The target was an Lrp/AsnC family transcriptional regulator from Thermoprotei, and the sequence used may be one domain of it: MCLVNSGLNMSRKVEYVDEVDKSILRLLLSNGRASYRKIAEELNLSESTIYLRIKKLSRLGILKGFTVNVDLSRLGFIIVAYILLKVSPKNYEESLKHIANHPGVVEAYEVSGEHQVLIKVVATDNKELAKIVDDLGSTGGLIEVKVLYVLRTLRTPYEVVEILSRPTA
The starting design was a minibinder of 63 residues: DEIYEIRVFLKPFGDYVILEVEAIKGKKIDGKRHIRKITLVILVPREDLEEKIKERKETAKLF

Predicted complex (target, then binder):
Amino acid sequence: MCLVNSGLNMSRKVEYVDEVDKSILRLLLSNGRASYRKIAEELNLSESTIYLRIKKLSRLGILKGFTVNVDLSRLGFIIVAYILLKVSPKNYEESLKHIANHPGVVEAYEVSGEHQVLIKVVATDNKELAKIVDDLGSTGGLIEVKVLYVLRTLRTPYEVVEILSRPTA
Amino acid sequence: DEIYEIRVFLKPFGDYVILEVEAIKGKKIDGKRHIRKITLVILVPREDLEEKIKERKETAKLF
Repeated sequence: MCLVNSGLNMSRKVEYVDEVDKSILRLLLSNGRASYRKIAEELNLSESTIYLRIKKLSRLGILKGFTVNVDLSRLGFIIVAYILLKVSPKNYEESLKHIANHPGVVEAYEVSGEHQVLIKVVATDNKELAKIVDDLGSTGGLIEVKVLYVLRTLRTPYEVVEILSRPTA
Repeated sequence: DEIYEIRVFLKPFGDYVILEVEAIKGKKIDGKRHIRKITLVILVPREDLEEKIKERKETAKLF
């Protein structure tokens, strides 16, 4: 006999993402402006069901919010670079915080390997890029800077819908 | 800022060259000298290589 749904499975629906939740996420990933009515129509469910599911996904921290996609190059940010930073072990955590809080840093990751930090920076020109890097090193913890210029963007993170087609636990 | 050395490394990649320009610099921060290595990496067509080497060397000096 499989586990009887005597409240345990009903409690676990709050703790699990089911196929309806995933379908809602897929629709929102494809069109973040999809109304609850349109989602309900697509899934053959009530609007109140969609509302409650979206509230659940938000409460669980799975749905983080909504934003817009912007082509920053059309706004003059024509330099895009990924930068590998070798950071001194002296005051290491302070250096990471300084890097992570810098307004010119679009993305920042502590990574394995010979360099400790990988960042993404956008800039209007190389002078601005160099100024951002100089600011990152103002505390003296920056040993090496390896600048990898983005020549062409082949795919963006906005296309994550395909990941939701993979099996999950 | 003091520029101690600029090195250029060229790695073939078909009709392109991987161009690495490495600058070793001294940076004064709070009266203390720190050594920093800045490496700029770009992929360039072979026909543009000499121009890009000059451009990238000047760019490395900005950092």
Structures and outcomes alike were computed, not measured: each effect was judged from a predicted structure, at the binding interface.

The first candidate carried a single substitution, R56M, in the binder's helix. R56 had hydrogen-bonded to the target's Y149. The calculation favored the change, and R56M became the current lead. M56 packed against Y149 instead, and the binder's V41 gained a backbone hydrogen bond with the same residue. A likely reason is that methionine, flexible and uncharged, suits an aromatic ring better than arginine did here.

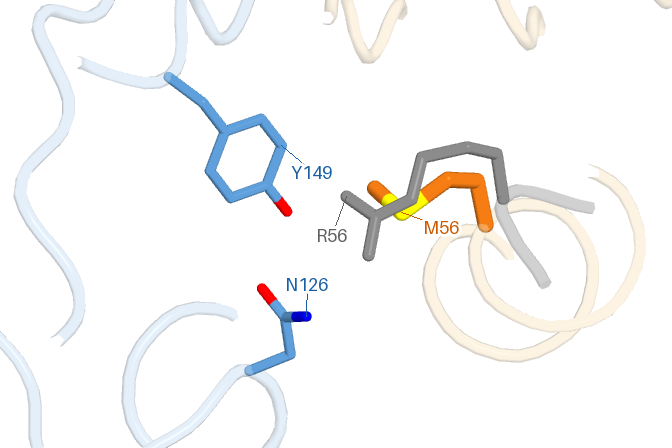
Close-up of R56M, with the old side chain in gray, the new one in orange and the target's N126 and Y149 in blue. Throughout, dashed lines are the polar contacts of just the one model drawn; the text counts only contacts that most of the models share.

K37E+L62G came next. K37, on the binder's fourth strand, paired its backbone with the target's I143 and V145 and formed a salt bridge with E144; L62, on the helix, packed against K127. Predicted binding was reduced, so the lead stood. E37 kept the backbone pairing but set a negative charge beside E144, while G62 was left with only marginal contact. Repulsion between like charges and the lost leucine side chain could each have contributed; the pair was not separated.

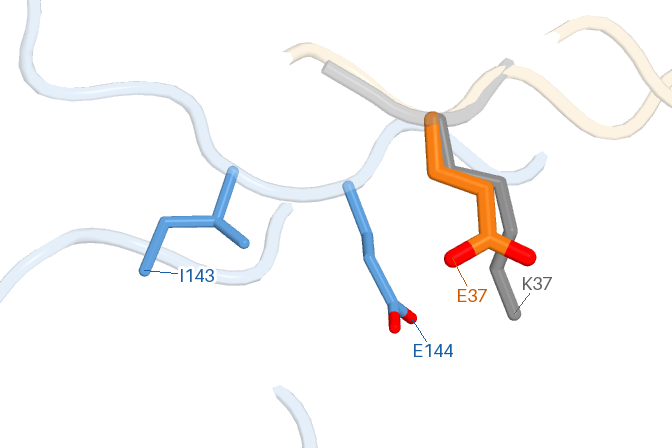
Close-up of K37E, with the target's I143 and E144.

The next candidate combined L40S, I42V, L43R and F63V. In the lead, L40 packed on the target's V147, I42 on Y149 and L151, and L43 on L151, while F63, in the loop at the binder's end, sat against L129, A130, V133 and V147. The set was predicted to destabilize the complex severely, and it was dropped. The model could not place this binder reliably, so no new contacts can be described. The set made a nonpolar surface smaller and more polar, which may be why, though no single substitution can be blamed.

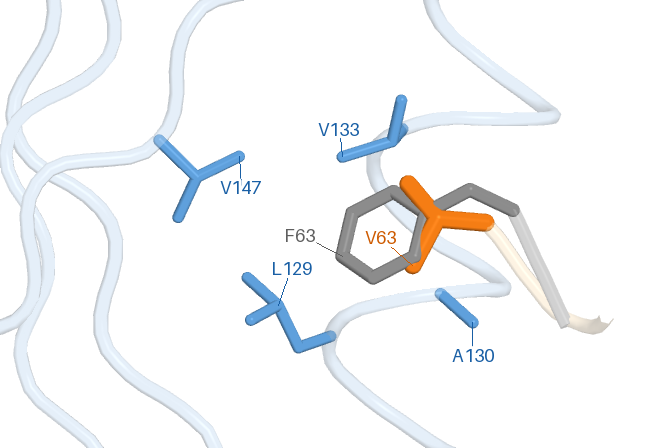
Close-up of F63V, with the target's L129, A130, V133 and V147.

T59I was tried alone. T59, on the helix, packed against the target's N126. Predicted binding was essentially unchanged, and the lead was kept. I59 still packed on N126, while I42 lost its contact with Y149 and L62 its contact with K127. The spot apparently accepts either side chain, perhaps because the two are similarly branched.

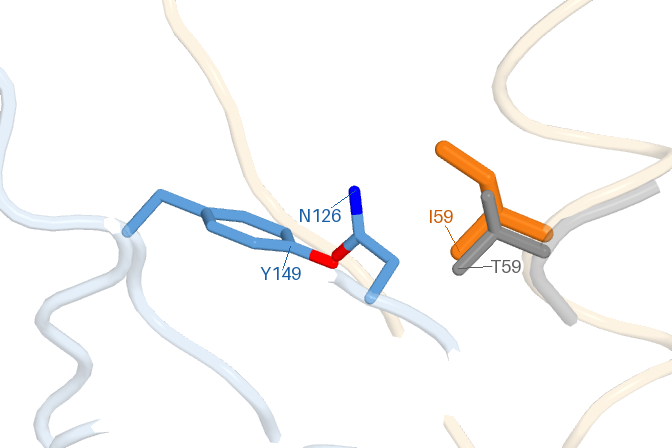
Close-up of T59I, with the target's N126 and Y149.

T39N+V41L+E55M+F63K followed. T39 and V41, on the fourth strand, made backbone hydrogen bonds with the target, T39 to V145 and V147, V41 to V147 and Y149. T39 also packed on K146, and V41 on K146 and L148. E55 lay at the margin near N126, and F63 filled its nonpolar site. By the model, this candidate was far less likely to bind, and the lead remained. Again the binder had no dependable position. A lysine in place of F63 would put a charge among nonpolar residues, one plausible cause among four substitutions.

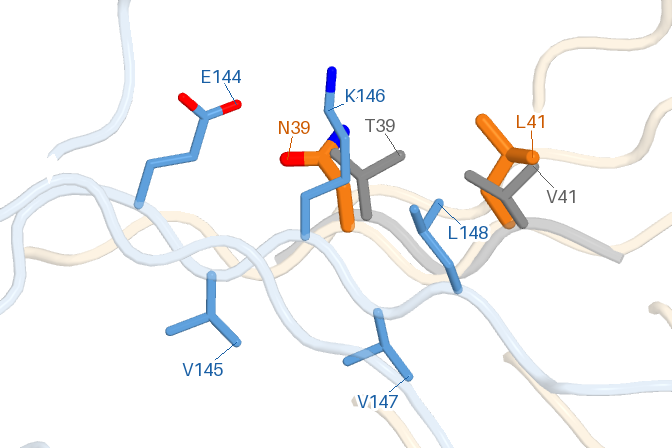
Close-up of T39N and V41L, with the target's E144, V145, K146, V147 and L148.

Another set of four was K27Q+R36Y+R46K+A60M. K27, on the third strand, and R36, on the fourth, both formed salt bridges with the target's D134; R36 also hydrogen-bonded to the backbone of G137 and L142 and packed on G137, L142 and V145. R46 and A60 had no steady contact with the target. The predicted effect was positive, and all four substitutions were carried into a new lead. Q27 hydrogen-bonded to D134, through both its side chain and its backbone, and Y36 packed on G137, L142, I143 and V145. The binder's K25 now formed a salt bridge with D134. An aromatic ring may suit this largely nonpolar patch better than a charged chain, but the shares of the four were not isolated.

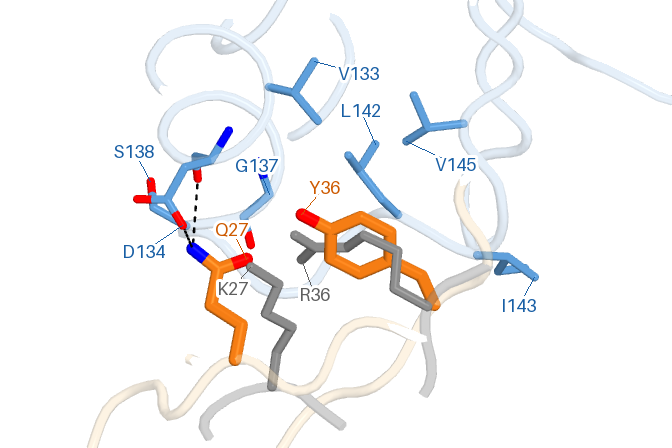
Close-up of K27Q and R36Y, with the target's V133, D134, G137, S138, L142, I143 and V145.

L40Q was tested on its own. L40 packed against the target's V147 and Y149. The calculation disfavored the change, and the lead stayed put. Q40 hydrogen-bonded to Y149 and still packed on it, but lost V147. The new hydrogen bond evidently did not compensate, probably because a polar side chain fits poorly beside valine.

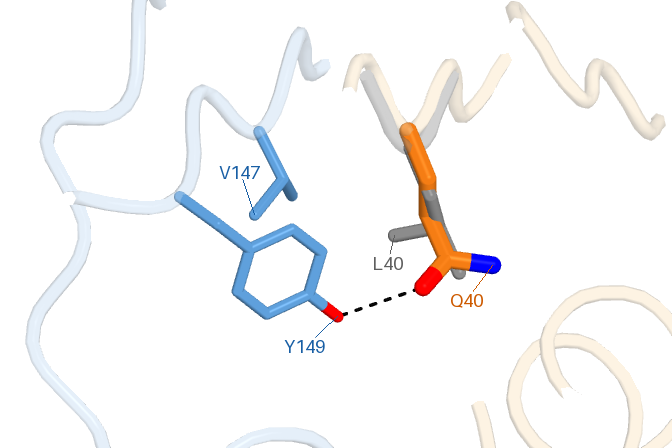
Close-up of L40Q, with the target's V147 and Y149.

The next candidate, Q27L+T59I, replaced the glutamine that hydrogen-bonded to D134 and the threonine that packed on N126. The model saw no real difference, and the lead was retained. L27 packed on the target's S138, I59 kept N126, and the binder's I29 lost S138. New packing by the leucine may have offset the lost hydrogen bonds.

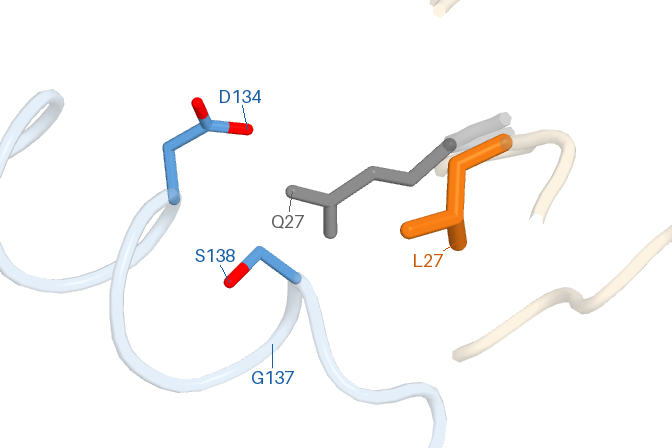
Close-up of Q27L, with the target's D134, G137 and S138.

I35V altered a fourth-strand residue that only grazed the target's L142. Predicted binding held level, and the lead did not change. V35 made the same marginal contact, as might be expected of two similar nonpolar side chains.

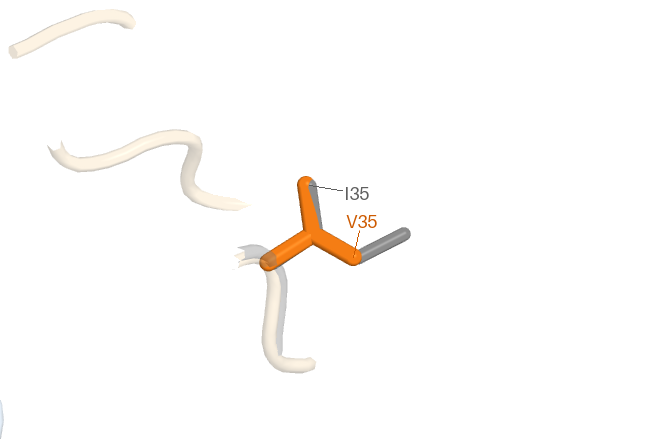
Close-up of I35V, where no target residue is close enough to be drawn.

K37F+T39F+M56W+F63G was a broader change. K37 had its salt bridge with the target's E144 and its backbone pairing, T39 its backbone pairing with V145 and V147, M56 its packing on Y149, and F63 its packing on L129, A130 and V133. The complex was predicted to be strongly destabilized, and the lead was kept. No new contacts could be assigned with confidence. Removing the F63 side chain and the K37 charge at once may have cost too much, though the result cannot be divided among the four.

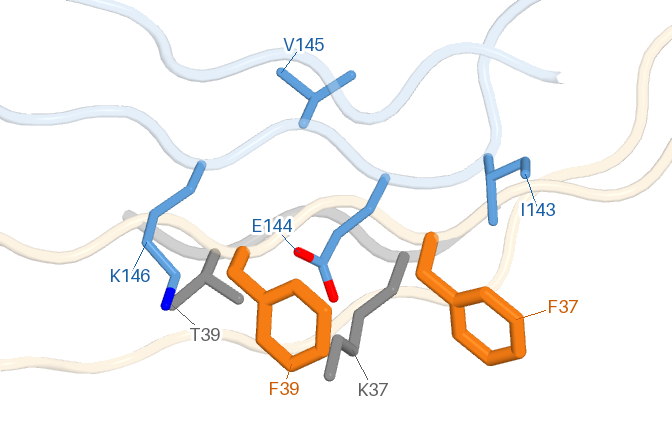
Close-up of K37F and T39F, with the target's I143, E144, V145 and K146.

In Q27R+I29K+I35P+L62N, the residues replaced were Q27, bonded to the target's D134; I29, on the third strand, packed on S138; I35, at the edge near L142; and L62, packed on N126. This candidate was less likely to bind, by the model, and was set aside. R27 and K29 found no steady partner, P35 stayed marginal, and N62 packed on K127. The binder's R33 gained a salt bridge with D134, yet that was not enough. Losing nonpolar side chains at 29 and 62 is a plausible cause.

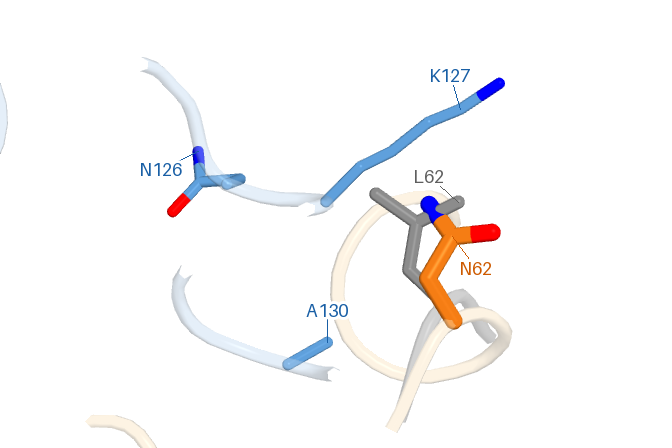
Close-up of L62N, with the target's N126, K127 and A130.

I35Y+I42T paired two fourth-strand positions: I35, close to the target's L142 but hardly touching it, and I42, packed on L151. Predicted binding was improved, and both substitutions entered the new lead. Their contacts do not explain this, since Y35 touched L142 no more than before and T42 had only a slight contact with L151. Which of the two mattered remains unknown.

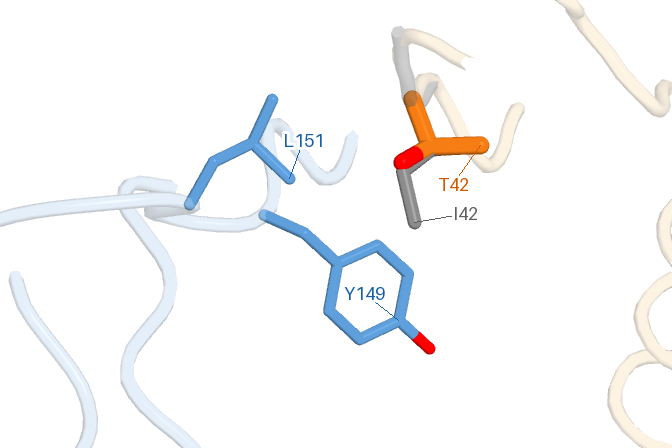
Close-up of I42T, with the target's Y149 and L151.

Four fourth-strand residues changed in H34Y+Y36A+I38L+V41I. H34 packed on the target's G140, Y36 on G137, L142, I143 and V145, and V41 on K146 and L148, while I38 lay at the edge of V133 and V145. The predicted effect was strongly negative, and the lead was unaltered. Y34 and I41 kept their contacts and L38 packed on V145, but A36 retained only I143. The loss of the large tyrosine side chain is the clearest candidate for a cause, though it was not tested alone.

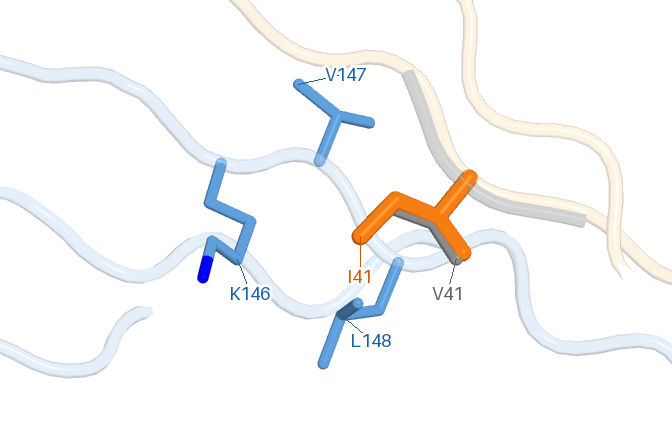
Close-up of V41I, with the target's K146, V147 and L148.

E2K+K11R+Q27L+T59I joined two substitutions away from the target, at E2 and K11, to two at the interface, where Q27 hydrogen-bonded to D134 and packed on G137, and T59 packed on N126. The calculation rated it level with the lead, which was kept. K2 and R11 still had no steady contact, L27 packed on S138, and I59 held N126. As before, leucine packing may have made up for the lost hydrogen bonds.

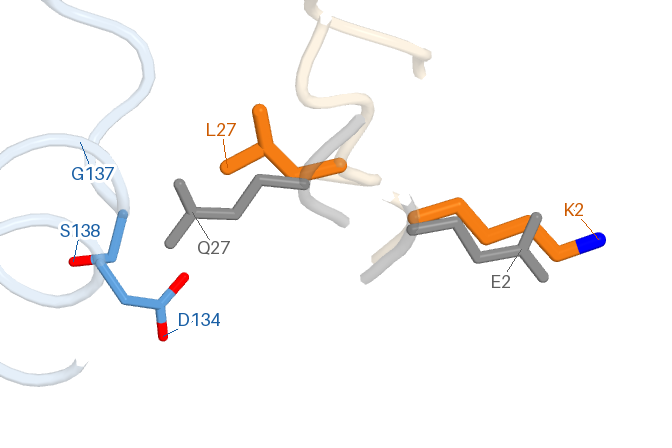
Close-up of E2K and Q27L, with the target's D134, G137 and S138.

K25N+Q27R+I38S+F63I replaced K25, in its salt bridge with the target's D134; Q27, hydrogen-bonded to that same residue; I38, at the edge of V133 and V145; and F63, packed on L129, A130 and V133. Predicted binding was reduced, and the lead was retained. R27 formed its own salt bridge with D134, but N25 had no steady contact, S38 remained marginal, and I63 no longer reached L129. The smaller side chain at 63 may have contributed, among other changes.

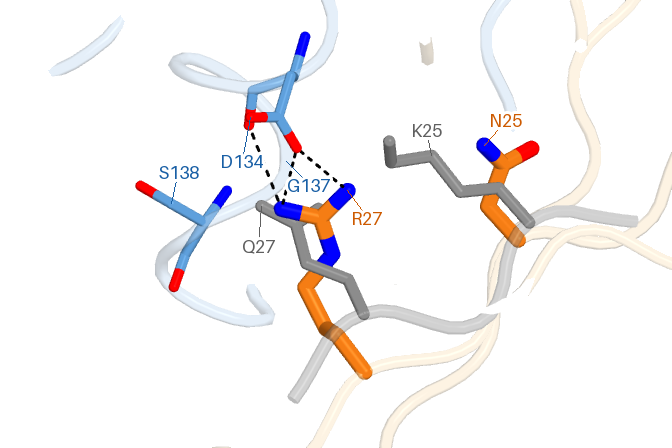
Close-up of K25N and Q27R, with the target's D134, G137 and S138.

T42L+L62R changed T42, which had only a slight contact with the target's L151, and L62, which packed on N126. The model disfavored the pair, and the lead stood. L42 packed on Y149, but R62 made only a faint contact with A130, and the binder's L43 lost L151. A charged side chain may be a poor substitute for leucine at 62, though the two effects were not separated.

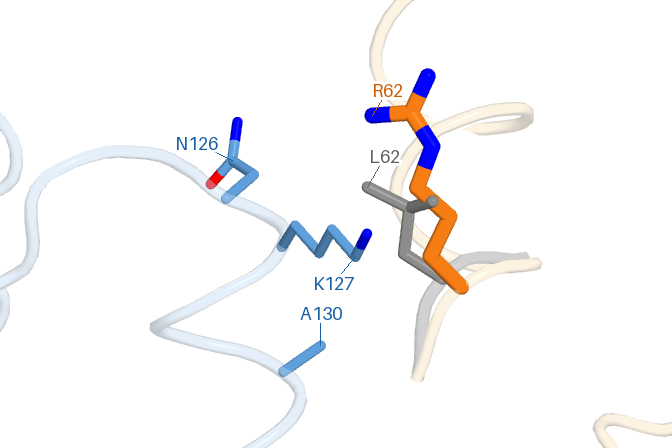
Close-up of L62R, with the target's N126, K127 and A130.

K25E+I29A+T39V+F63W replaced K25, in its salt bridge with the target's D134; I29, packed on S138; T39, paired through its backbone with V145 and V147; and F63, packed on L129, A130 and V133. The complex was predicted to be greatly destabilized, and the lead was not replaced. V39 and W63 kept their predecessors' contacts, and A29 packed on T139, but E25 faced D134 with a like charge. That repulsion is a likely contributor, within a set that was never taken apart.

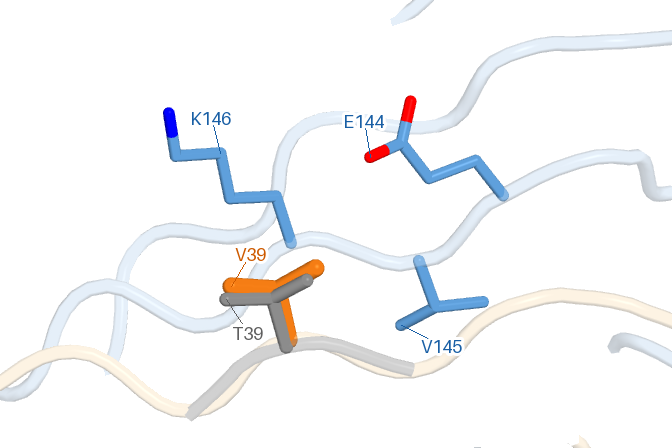
Close-up of T39V, with the target's E144, V145 and K146.

The best design was therefore the lead carrying K27Q, I35Y, R36Y, I42T, R46K, R56M and A60M, predicted to bind far better than the starting design: DEIYEIRVFLKPFGDYVILEVEAIKGQKIDGKRHYYKITLVTLVPKEDLEEKIKEMKETMKLF

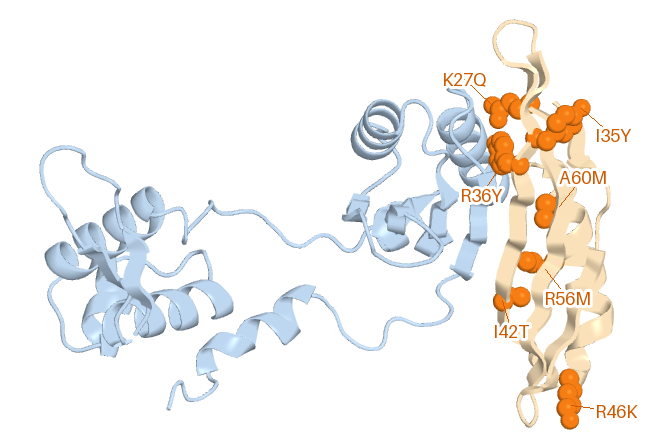
The whole final complex, with the target in pale blue, the binder in pale orange and the side chains that differ from the start as orange spheres.

Taken together, the predictions favor a binder that lays its fourth strand along the target's I143 to Y149, with nonpolar side chains around it. Two lessons rest on substitutions tested alone: methionine at 56 was better than arginine beside Y149, and leucine at 40 was better than glutamine. T59 was tolerant, taking isoleucine without penalty.

The rest is less certain, because the substitutions came in groups. Every set that replaced F63 fared worse, even the one whose tryptophan kept the same contacts, so phenylalanine is the safest choice there. Sets that replaced L62 with glycine, asparagine or arginine also lost ground, which favors leucine. Tyrosine at 36 arrived in an improved set, and alanine there in a much poorer one, which favors a large aromatic side chain. Near D134, a positive charge at 25 looks useful and a negative one risky; at 27, glutamine and leucine scored alike, while both sets with arginine did worse. Lysine at 37 suits E144, and T39 and V41 are best left alone, since every set that changed them fell far behind. What to avoid, then, is acidic side chains facing D134 or E144, and polar, charged or very small ones where the binder meets the target's nonpolar residues.